# Tuning a nanobody against a bacterial four-helix bundle protein

The nanobody covered a patch of helices and adjoining loops on a bacterial four-helix bundle protein. This surface mixed leucine, isoleucine and aromatic side chains with glutamates, lysines and neutral polar groups.

Target sequence: MTNPDKPFNLELRTLQFSKNTINLCKKLIRDRINFKLIEQLISAATSVGANYREANEALSKKDFLYRMKITRKECKESSYWFELIEEANPANKQEINPLLTESQELRNIFTAIIEKTK

Starting nanobody: QVQLQESGGGLVQPGGSLTLSCAASGYTSSLNVMGWFRQAPGKENEGVAAIRVESGGATYADSVKGRFTISRDNAKDTVYLRMNSLKPEDTAIYYCASSVNEIIVAAGMDYWGQGTQVTVSS

In silico complex, binder last:
């Protein structure tokens, strides 16, 4: 979760995830299928960091868990859209796969945080 | 690791003020968040206020907004809770806590002080 020599910073990691997703999407062929998939992917991927930041404004366990479950849901949706974008864009698989993996790693991290908090 | 020591608790009349201090020592460069929690008898631990070490951004429970102020002296690794307009329902043991992550709920805290009693009574 954290490097022992550095502060834990999931806010920065989720920001970088969003930035990398935006940059990937700029490389994809501009057609009607990709337009629809990119719209869904960007919405889900950028919502991960936004909802995580909202969760970090919660002092109550109930409010924190509510927001964290939404955050995890956005990770799951991002993974789904990355799988579809990969299918539609086989030439970009090597660029898509690391972000699909990151979305799954983020989901696992948020799951662990949710379970620790229960 | 990190040790936290609270001070400043006591008995005060309704409407009065107190300032709590929490001194952090040890490996404090790892800390991301410091905050105050309270527990009244028979109640769950309640988050009161938290401050982000780097930005100074503060978050407050609705029950204390406008009455309590959290602040931090970066040079001393000390966090303060200034409590004004105290009410009987503010009576609790107040705990300082800190974390290496951004999470400010109790379950996200890595280090805890021993607590200081605040009693608000007429």
């Amino acid at each position: 979760m954290t490097n022992p020599d550095k502060p834990f910073n999931l806010e920065l990691r989720t920001l970088q995830f969003s930035k990398n997703t935006i940059n990937l999407c700029k490389k994809l062929i501009r057609d009607r299928i990709n337009f629809k998939l990119i719209e869904q992917l960007i919405s889900a991927a950028t919502s991960v960091g936004a909802n995580y930041r909202e969760a970090n404004e919660a002092l109550s366990k109930k409010d924190f868990l509510y927001r964290m479950k939404i955050t995890r849901k956005e990770c799951k949706e991002s993974s789904y859209w990355f799988e579809l974008i990969e299918e539609a864009n086989p030439a970009n698989k090597q660029e898509i796969n690391p972000l699909l993996t990151e979305s799954q790693e983020l989901r696992n991290i948020f799951t662990a945080i949710i379970e620790k908090t229960k | 690791q990190v040790q936290l020591q609270e001070s400043g608790g006591g008995l005060v009349q309704p409407g009065g003020s107190l300032t709590l201090s929490c001194a952090a020592s040890g490996y404090t460069s790892s800390l991301n968040v410091m905050g105050w929690f309270r527990q009244a008898p028979g109640k769950e631990n309640e988050g009161v206020a938290a401050i982000r070490v780097e930005s100074g951004g503060a978050t407050y429970a609705d029950s204390v907004k406008g009455r309590f102020t959290i602040s931090r002296d970066n040079a001393k690794d000390t966090v303060y809770l200034r409590m004004n307009s105290l009410k009987p329902e503010d009576t609790a043991i107040y705990y300082c806590a800190s974390s290496v992550n951004e999470i400010i709920v109790a379950a996200g805290m890595d280090y805890w002080g021993q607590g200081t009693q605040v009693t608000v009574s007429s």

Every structure and outcome described here was computed, and none was measured. Residues are numbered sequentially along each chain, not by an antibody scheme.

At the start, CDR3 supplied most of the interface. Its Glu102 hydrogen-bonded to target Tyr52 and the backbone of Leu10 and Glu11, while binder Ile103, Ile104 and Val105 covered the area around target Leu59 and Phe64. From CDR2, Arg52 bonded to the backbone of target Asn56, and Thr59 to target Glu57.

## Y27I/T59E/E102R

Y27I/T59E/E102R caused a large predicted loss against the starting design. No reliable binding pose emerged. Reversing the charge at binder position 102 may have broken its hydrogen bonds, and the new Glu59 may have repelled target Glu57, but neither effect was isolated.

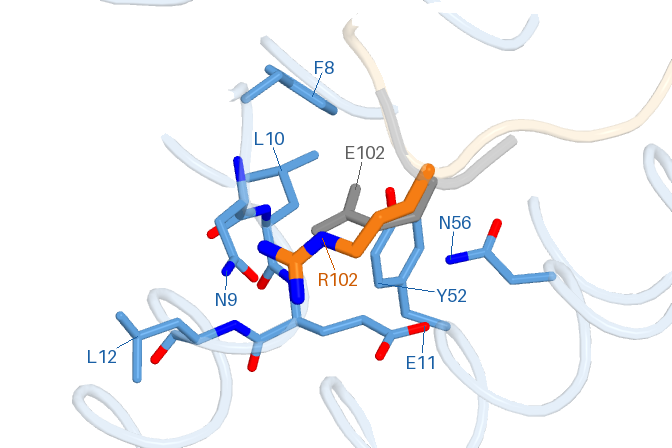
E102R near target Leu10, Glu11 and Tyr52, with the old side chain gray, the new one orange and target residues blue. The close-ups each come from a single predicted structure, whose polar contacts are dashed; the description keeps to bonds found in a majority of the models.

## A107E

With A107E, predicted affinity was higher, and this variant became the current lead. Like the alanine, the glutamate rested against target Thr117, while elsewhere the backbone of binder Leu31 gained a hydrogen bond to target Lys6. Nearby target Lys61 and Lys116 plausibly favored a negative charge, although Glu107 formed no salt bridge in this structure.

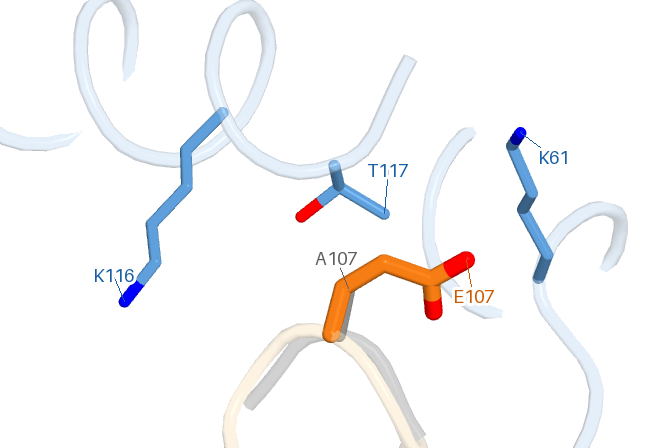
A107E beside target Lys61, Lys116 and Thr117.

## L31M/R52S

Computed binding went down sharply with L31M/R52S. In the current lead, Leu31 bonded to target Lys6, and Arg52 formed salt bridges with target Glu11 and Glu57. Neither replacement kept a stable contact, and the nanobody sat differently. Removing a positive charge from this acidic area is a likely cause, though L31M may have contributed.

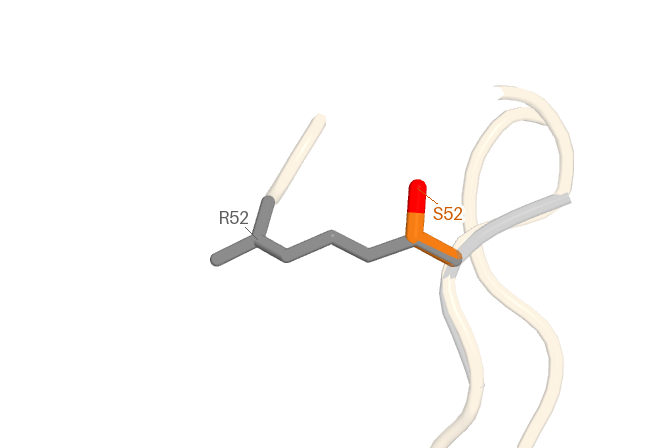
R52S, with no target residue near enough to show.

## R52S/T59V/V105L

R52S/T59V/V105L gave much lower predicted affinity than the current lead, with no dependable pose. Serine could not replace the salt bridges of binder Arg52, and valine lacked the hydroxyl that Thr59 offered target Glu57. Leucine also changed the shape of a side chain that had fitted against target Leu59, Ser60 and Phe64. Any of these could have mattered.

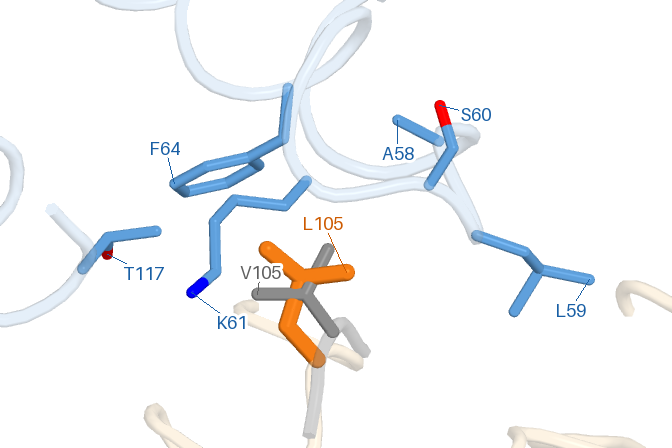
V105L near target Leu59, Ser60 and Phe64.

## I103L

I103L alone produced a large predicted loss. Binder Ile103 had touched both Phe64 and Ile113 of the target, whereas leucine reached only Phe64. The binder's Arg52 salt bridges and Leu31 hydrogen bond also disappeared. Since the two side chains are equal in size, the different branching probably shifted the loop: even a conservative substitution can disturb distant contacts.

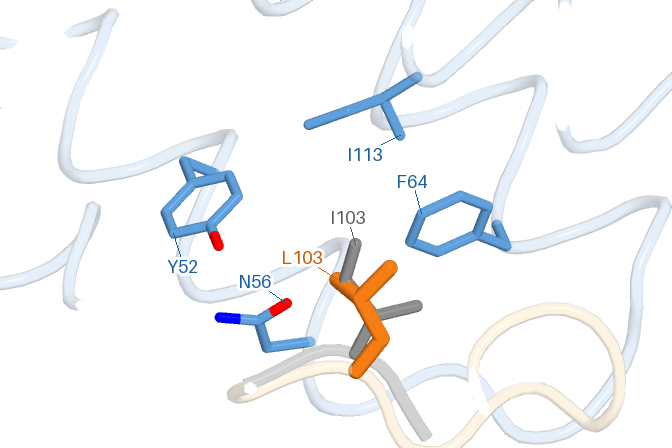
I103L among target Tyr52, Asn56, Phe64 and Ile113.

## Y27N/E54N/T59E

For Y27N/E54N/T59E, computed binding fell far below that of the current lead, and the nanobody's placement became uncertain. Binder Tyr27 and Glu54 had only grazed the target. Suspicion therefore falls on T59E, which exchanged a hydrogen-bond partner of target Glu57 for a like charge.

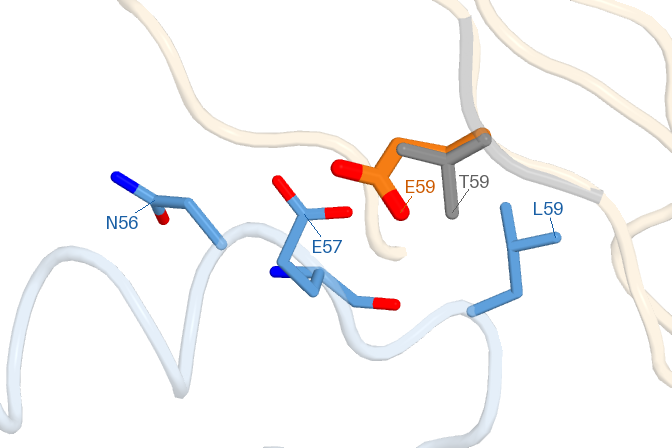
T59E near target Asn56, Glu57 and Leu59.

## Y27F/S29E/V105I

Y27F/S29E/V105I left predicted affinity about the same and was not kept. Binder Ile105 retained the valine's contacts and added target Lys61. Meanwhile CDR1 lost its light hold near the target's N-terminus, and CDR3 lost contact with target Ile113 and Thr117. These changes may have offset one another.

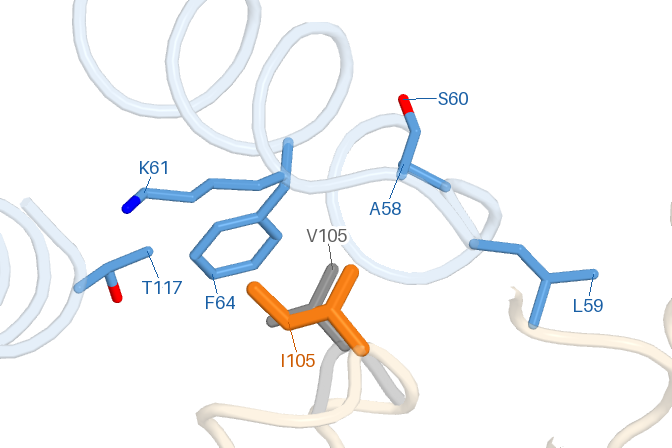
V105I beside target Leu59, Ser60, Lys61 and Phe64.

## S29F/E102S

A large predicted loss followed S29F/E102S, and no convincing complex formed. Binder Ser29 had been peripheral, but Glu102 had bonded to target Tyr52 and the backbone of Leu10 and Glu11. Serine was probably too short to span those partners, even though it removed a negative charge next to target Glu11. The bulky Phe29 could also have interfered.

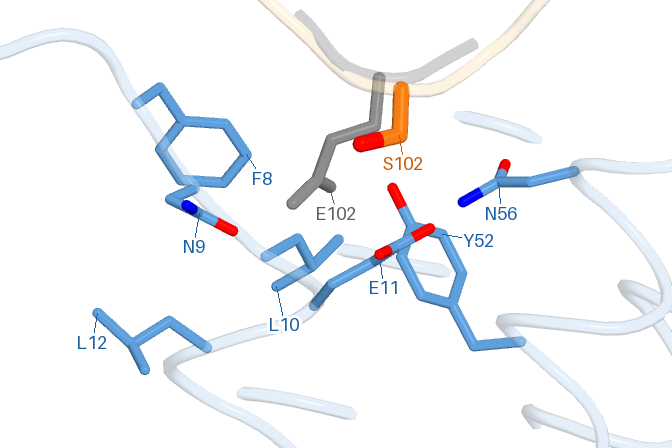
E102S near target Asn9, Leu10, Glu11 and Tyr52.

## S30N/T59W/I103L

S30N/T59W/I103L drove computed binding steeply down, leaving no trustworthy pose. I103L had already been costly alone, so this variant said little about its companions. Tryptophan may have crowded target Glu57 and Leu59, while binder Ser30 had merely brushed target Lys6.

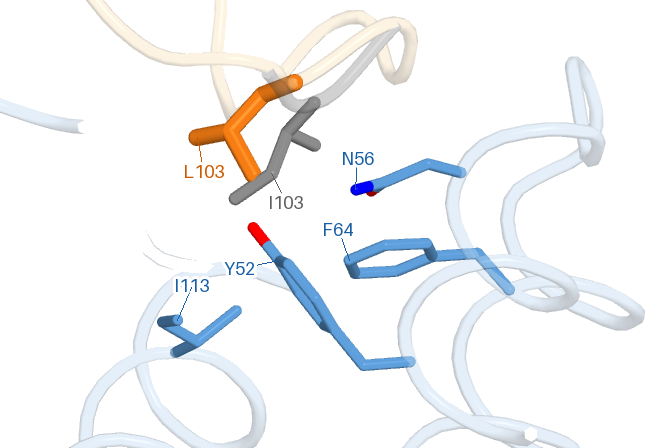
I103L near target Phe64 and Ile113.

## Y27K/R52W/T59D

Predicted affinity was far lower with Y27K/R52W/T59D. The new contacts could not be established, but the old ones suggest a reason. The binder gave up the arginine that paired with target Glu11 and Glu57, and acquired an aspartate facing that same acidic area.

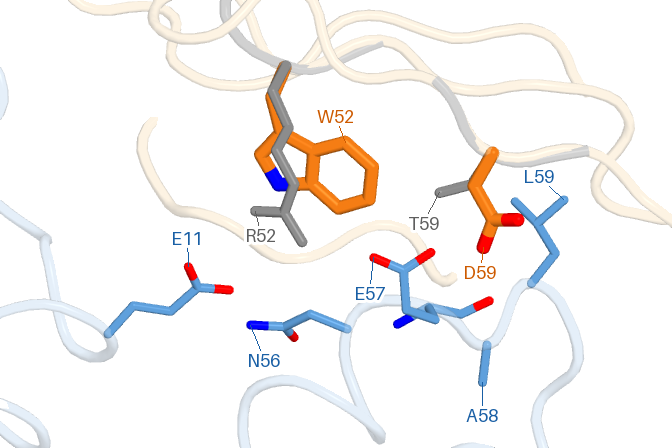
T59D and R52W near target Glu11, Asn56, Glu57 and Leu59.

## E102R/I103L

Combining E102R/I103L brought another large predicted loss, without a settled pose. Arginine donates hydrogen bonds, so it was unlikely to replace glutamate as an acceptor for the target's backbone. However, I103L could have accounted for the result by itself.

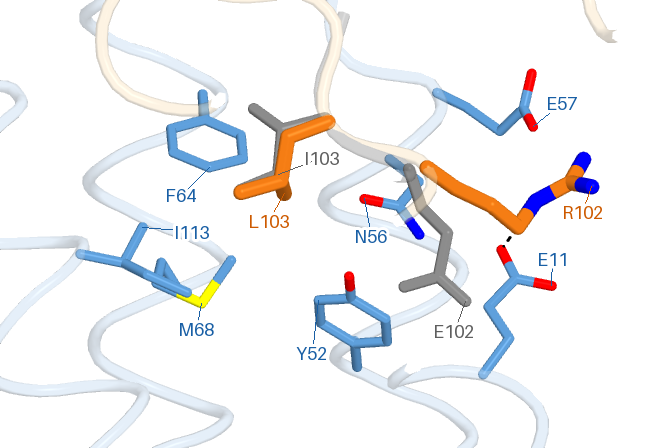
E102R and I103L among target Glu11, Tyr52, Phe64 and Ile113.

## T59N/N101G

T59N/N101G delivered a predicted gain and joined A107E in the current lead. Binder Asn59 kept the threonine's contacts with target Glu57 and Leu59 and added a hydrogen bond to the Glu57 backbone. A neutral amide can donate such bonds without the repulsion expected from an acid.

Binder Gly101 largely gave up the contact with target Phe8 but may have let CDR3 relax. Binder Glu107 gained a salt bridge to target Lys61, while the Arg52 salt bridges and Leu31 hydrogen bond were lost. Neither substitution can take sole credit.

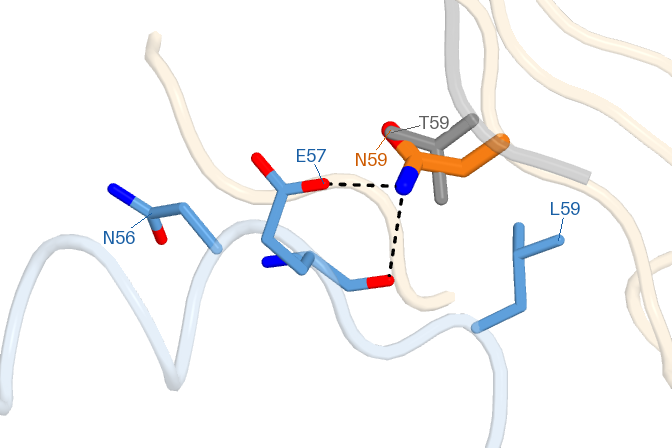
T59N beside target Asn56, Glu57 and Leu59.

## E54R

Computed binding held steady with E54R, so the current lead stayed. Neither side chain made a lasting contact with the target. Elsewhere, binder Glu102 gained a bond to the backbone of target Asn9, and binder Asp110 paired with target Lys6, without evident benefit.

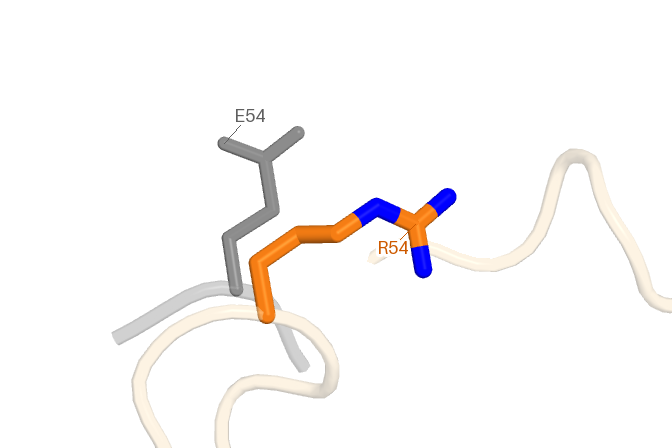
E54R, with no target residue close enough to draw.

## G57S

G57S made no appreciable difference to predicted affinity and was set aside. Neither glycine nor serine engaged the target, which probably explains the tolerance at this binder position.

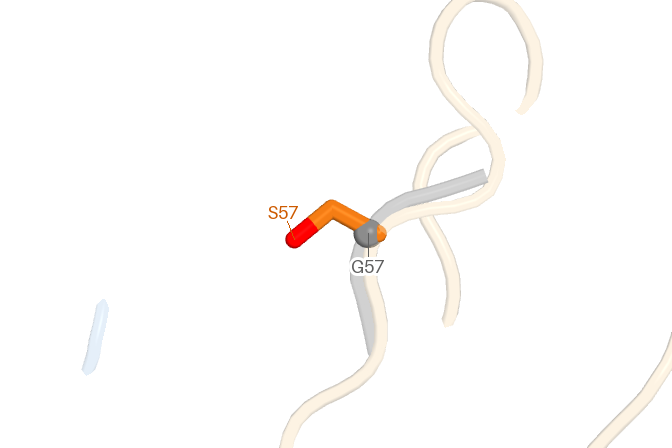
G57S, with no target residue in close range.

## S29T/I103N/I104L

Computed binding went up with S29T/I103N/I104L, making it the current lead. Binder Asn103 lost the isoleucine's contact with target Ile113, but stayed against Phe64 and formed hydrogen bonds to target Tyr52 and Asn56. Leucine at this position had also lost Ile113 but could offer no such bonds, which may explain the contrast.

Binder Leu104 still lay against target Asn56, Glu57 and Leu59, though no longer Ala58, and binder Val105 let go of Leu59. Position 29 of the binder remained out of steady contact. The new hydrogen bonds are the most plausible source of the gain, but I103N was never tested alone.

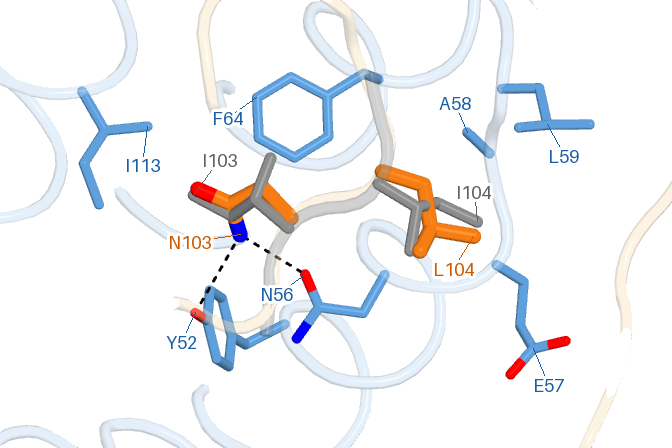
I103N and I104L among target Tyr52, Asn56, Leu59 and Phe64.

## T29S/A50G

T29S/A50G lowered predicted affinity and was dropped. Binder residue 29 had no stable contact in either form, and residue 50 only skimmed target Leu59. Yet binder Asn59 lost its hydrogen bonds to target Glu57 and its contact with Leu59, while binder Val105 regained Leu59. The methyl group of Ala50 may have helped to position CDR2.

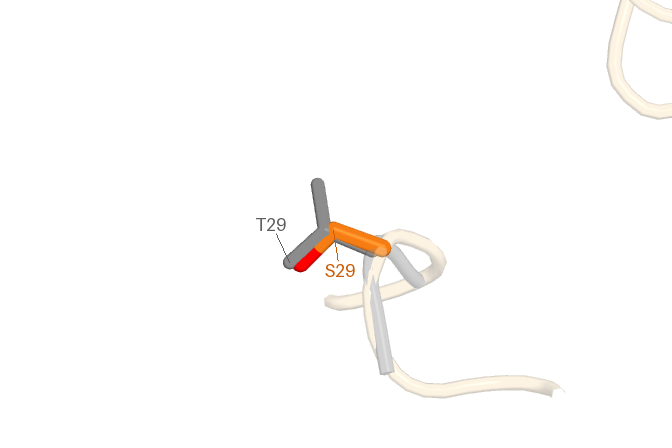
T29S, with no target residue near enough to appear.

## S30H/N32S/R52K

With S30H/N32S/R52K, computed binding was essentially unchanged, and the current lead was retained. Binder Lys52 preserved the arginine's bond to the backbone of target Asn56 and added a salt bridge to Glu57, suggesting that either basic residue could serve. In CDR1, His30 lightly touched the target's N-terminal segment, and residue 32 stayed clear.

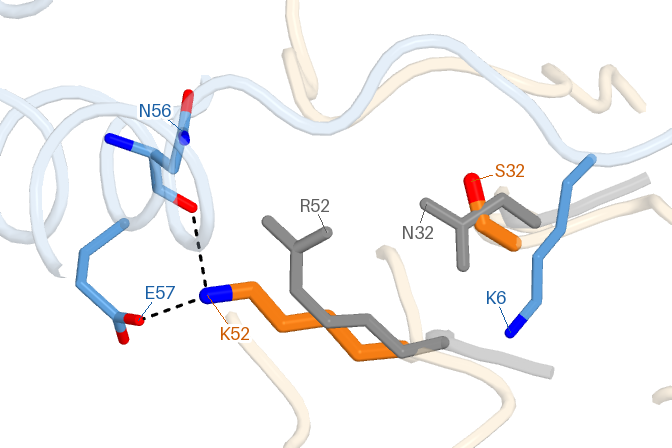
R52K and N32S with target Lys6, Asn56 and Glu57.

## The resulting design

The best design overall carried S29T/T59N/N101G/I103N/I104L/A107E. Its predicted affinity was far higher than that of the starting nanobody, and its interface was modelled with confidence.

Final sequence: QVQLQESGGGLVQPGGSLTLSCAASGYTTSLNVMGWFRQAPGKENEGVAAIRVESGGANYADSVKGRFTISRDNAKDTVYLRMNSLKPEDTAIYYCASSVGENLVAEGMDYWGQGTQVTVSS

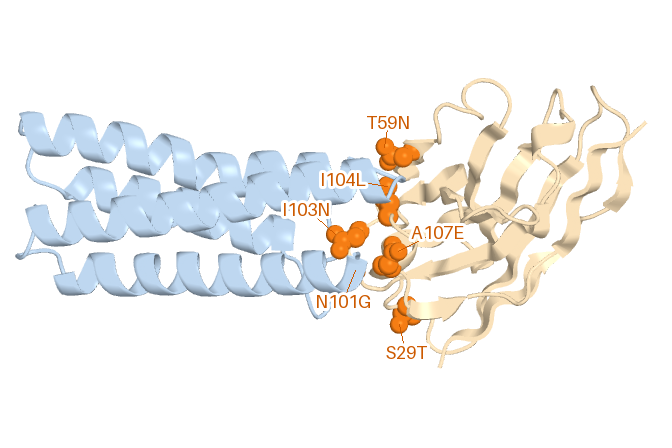
The whole final complex, with the target pale blue, the binder pale orange and side chains that differ from the start as orange spheres.

## What this target wants from a binder

The predictions favor an interface carried by CDR3. Binder position 102 suits a glutamate that reaches target Tyr52 and the backbone of Leu10 and Glu11. Position 103 suits an asparagine that bonds to target Tyr52 and Asn56 while resting on Phe64. Aliphatic side chains at 104 and 105 cover target Leu59 and Phe64, and glutamate is preferred over alanine at 107, near target Lys61 and Lys116.

In CDR2, the predictions favor arginine or lysine at 52, a small neutral hydrogen-bond donor such as asparagine at 59, and probably alanine at 50.

The clearest thing to avoid is leucine at binder position 103. Replacing Glu102, removing the positive charge at 52, or putting an acidic or hydrophobic residue at 59 also accompanied large predicted losses, although always alongside other substitutions.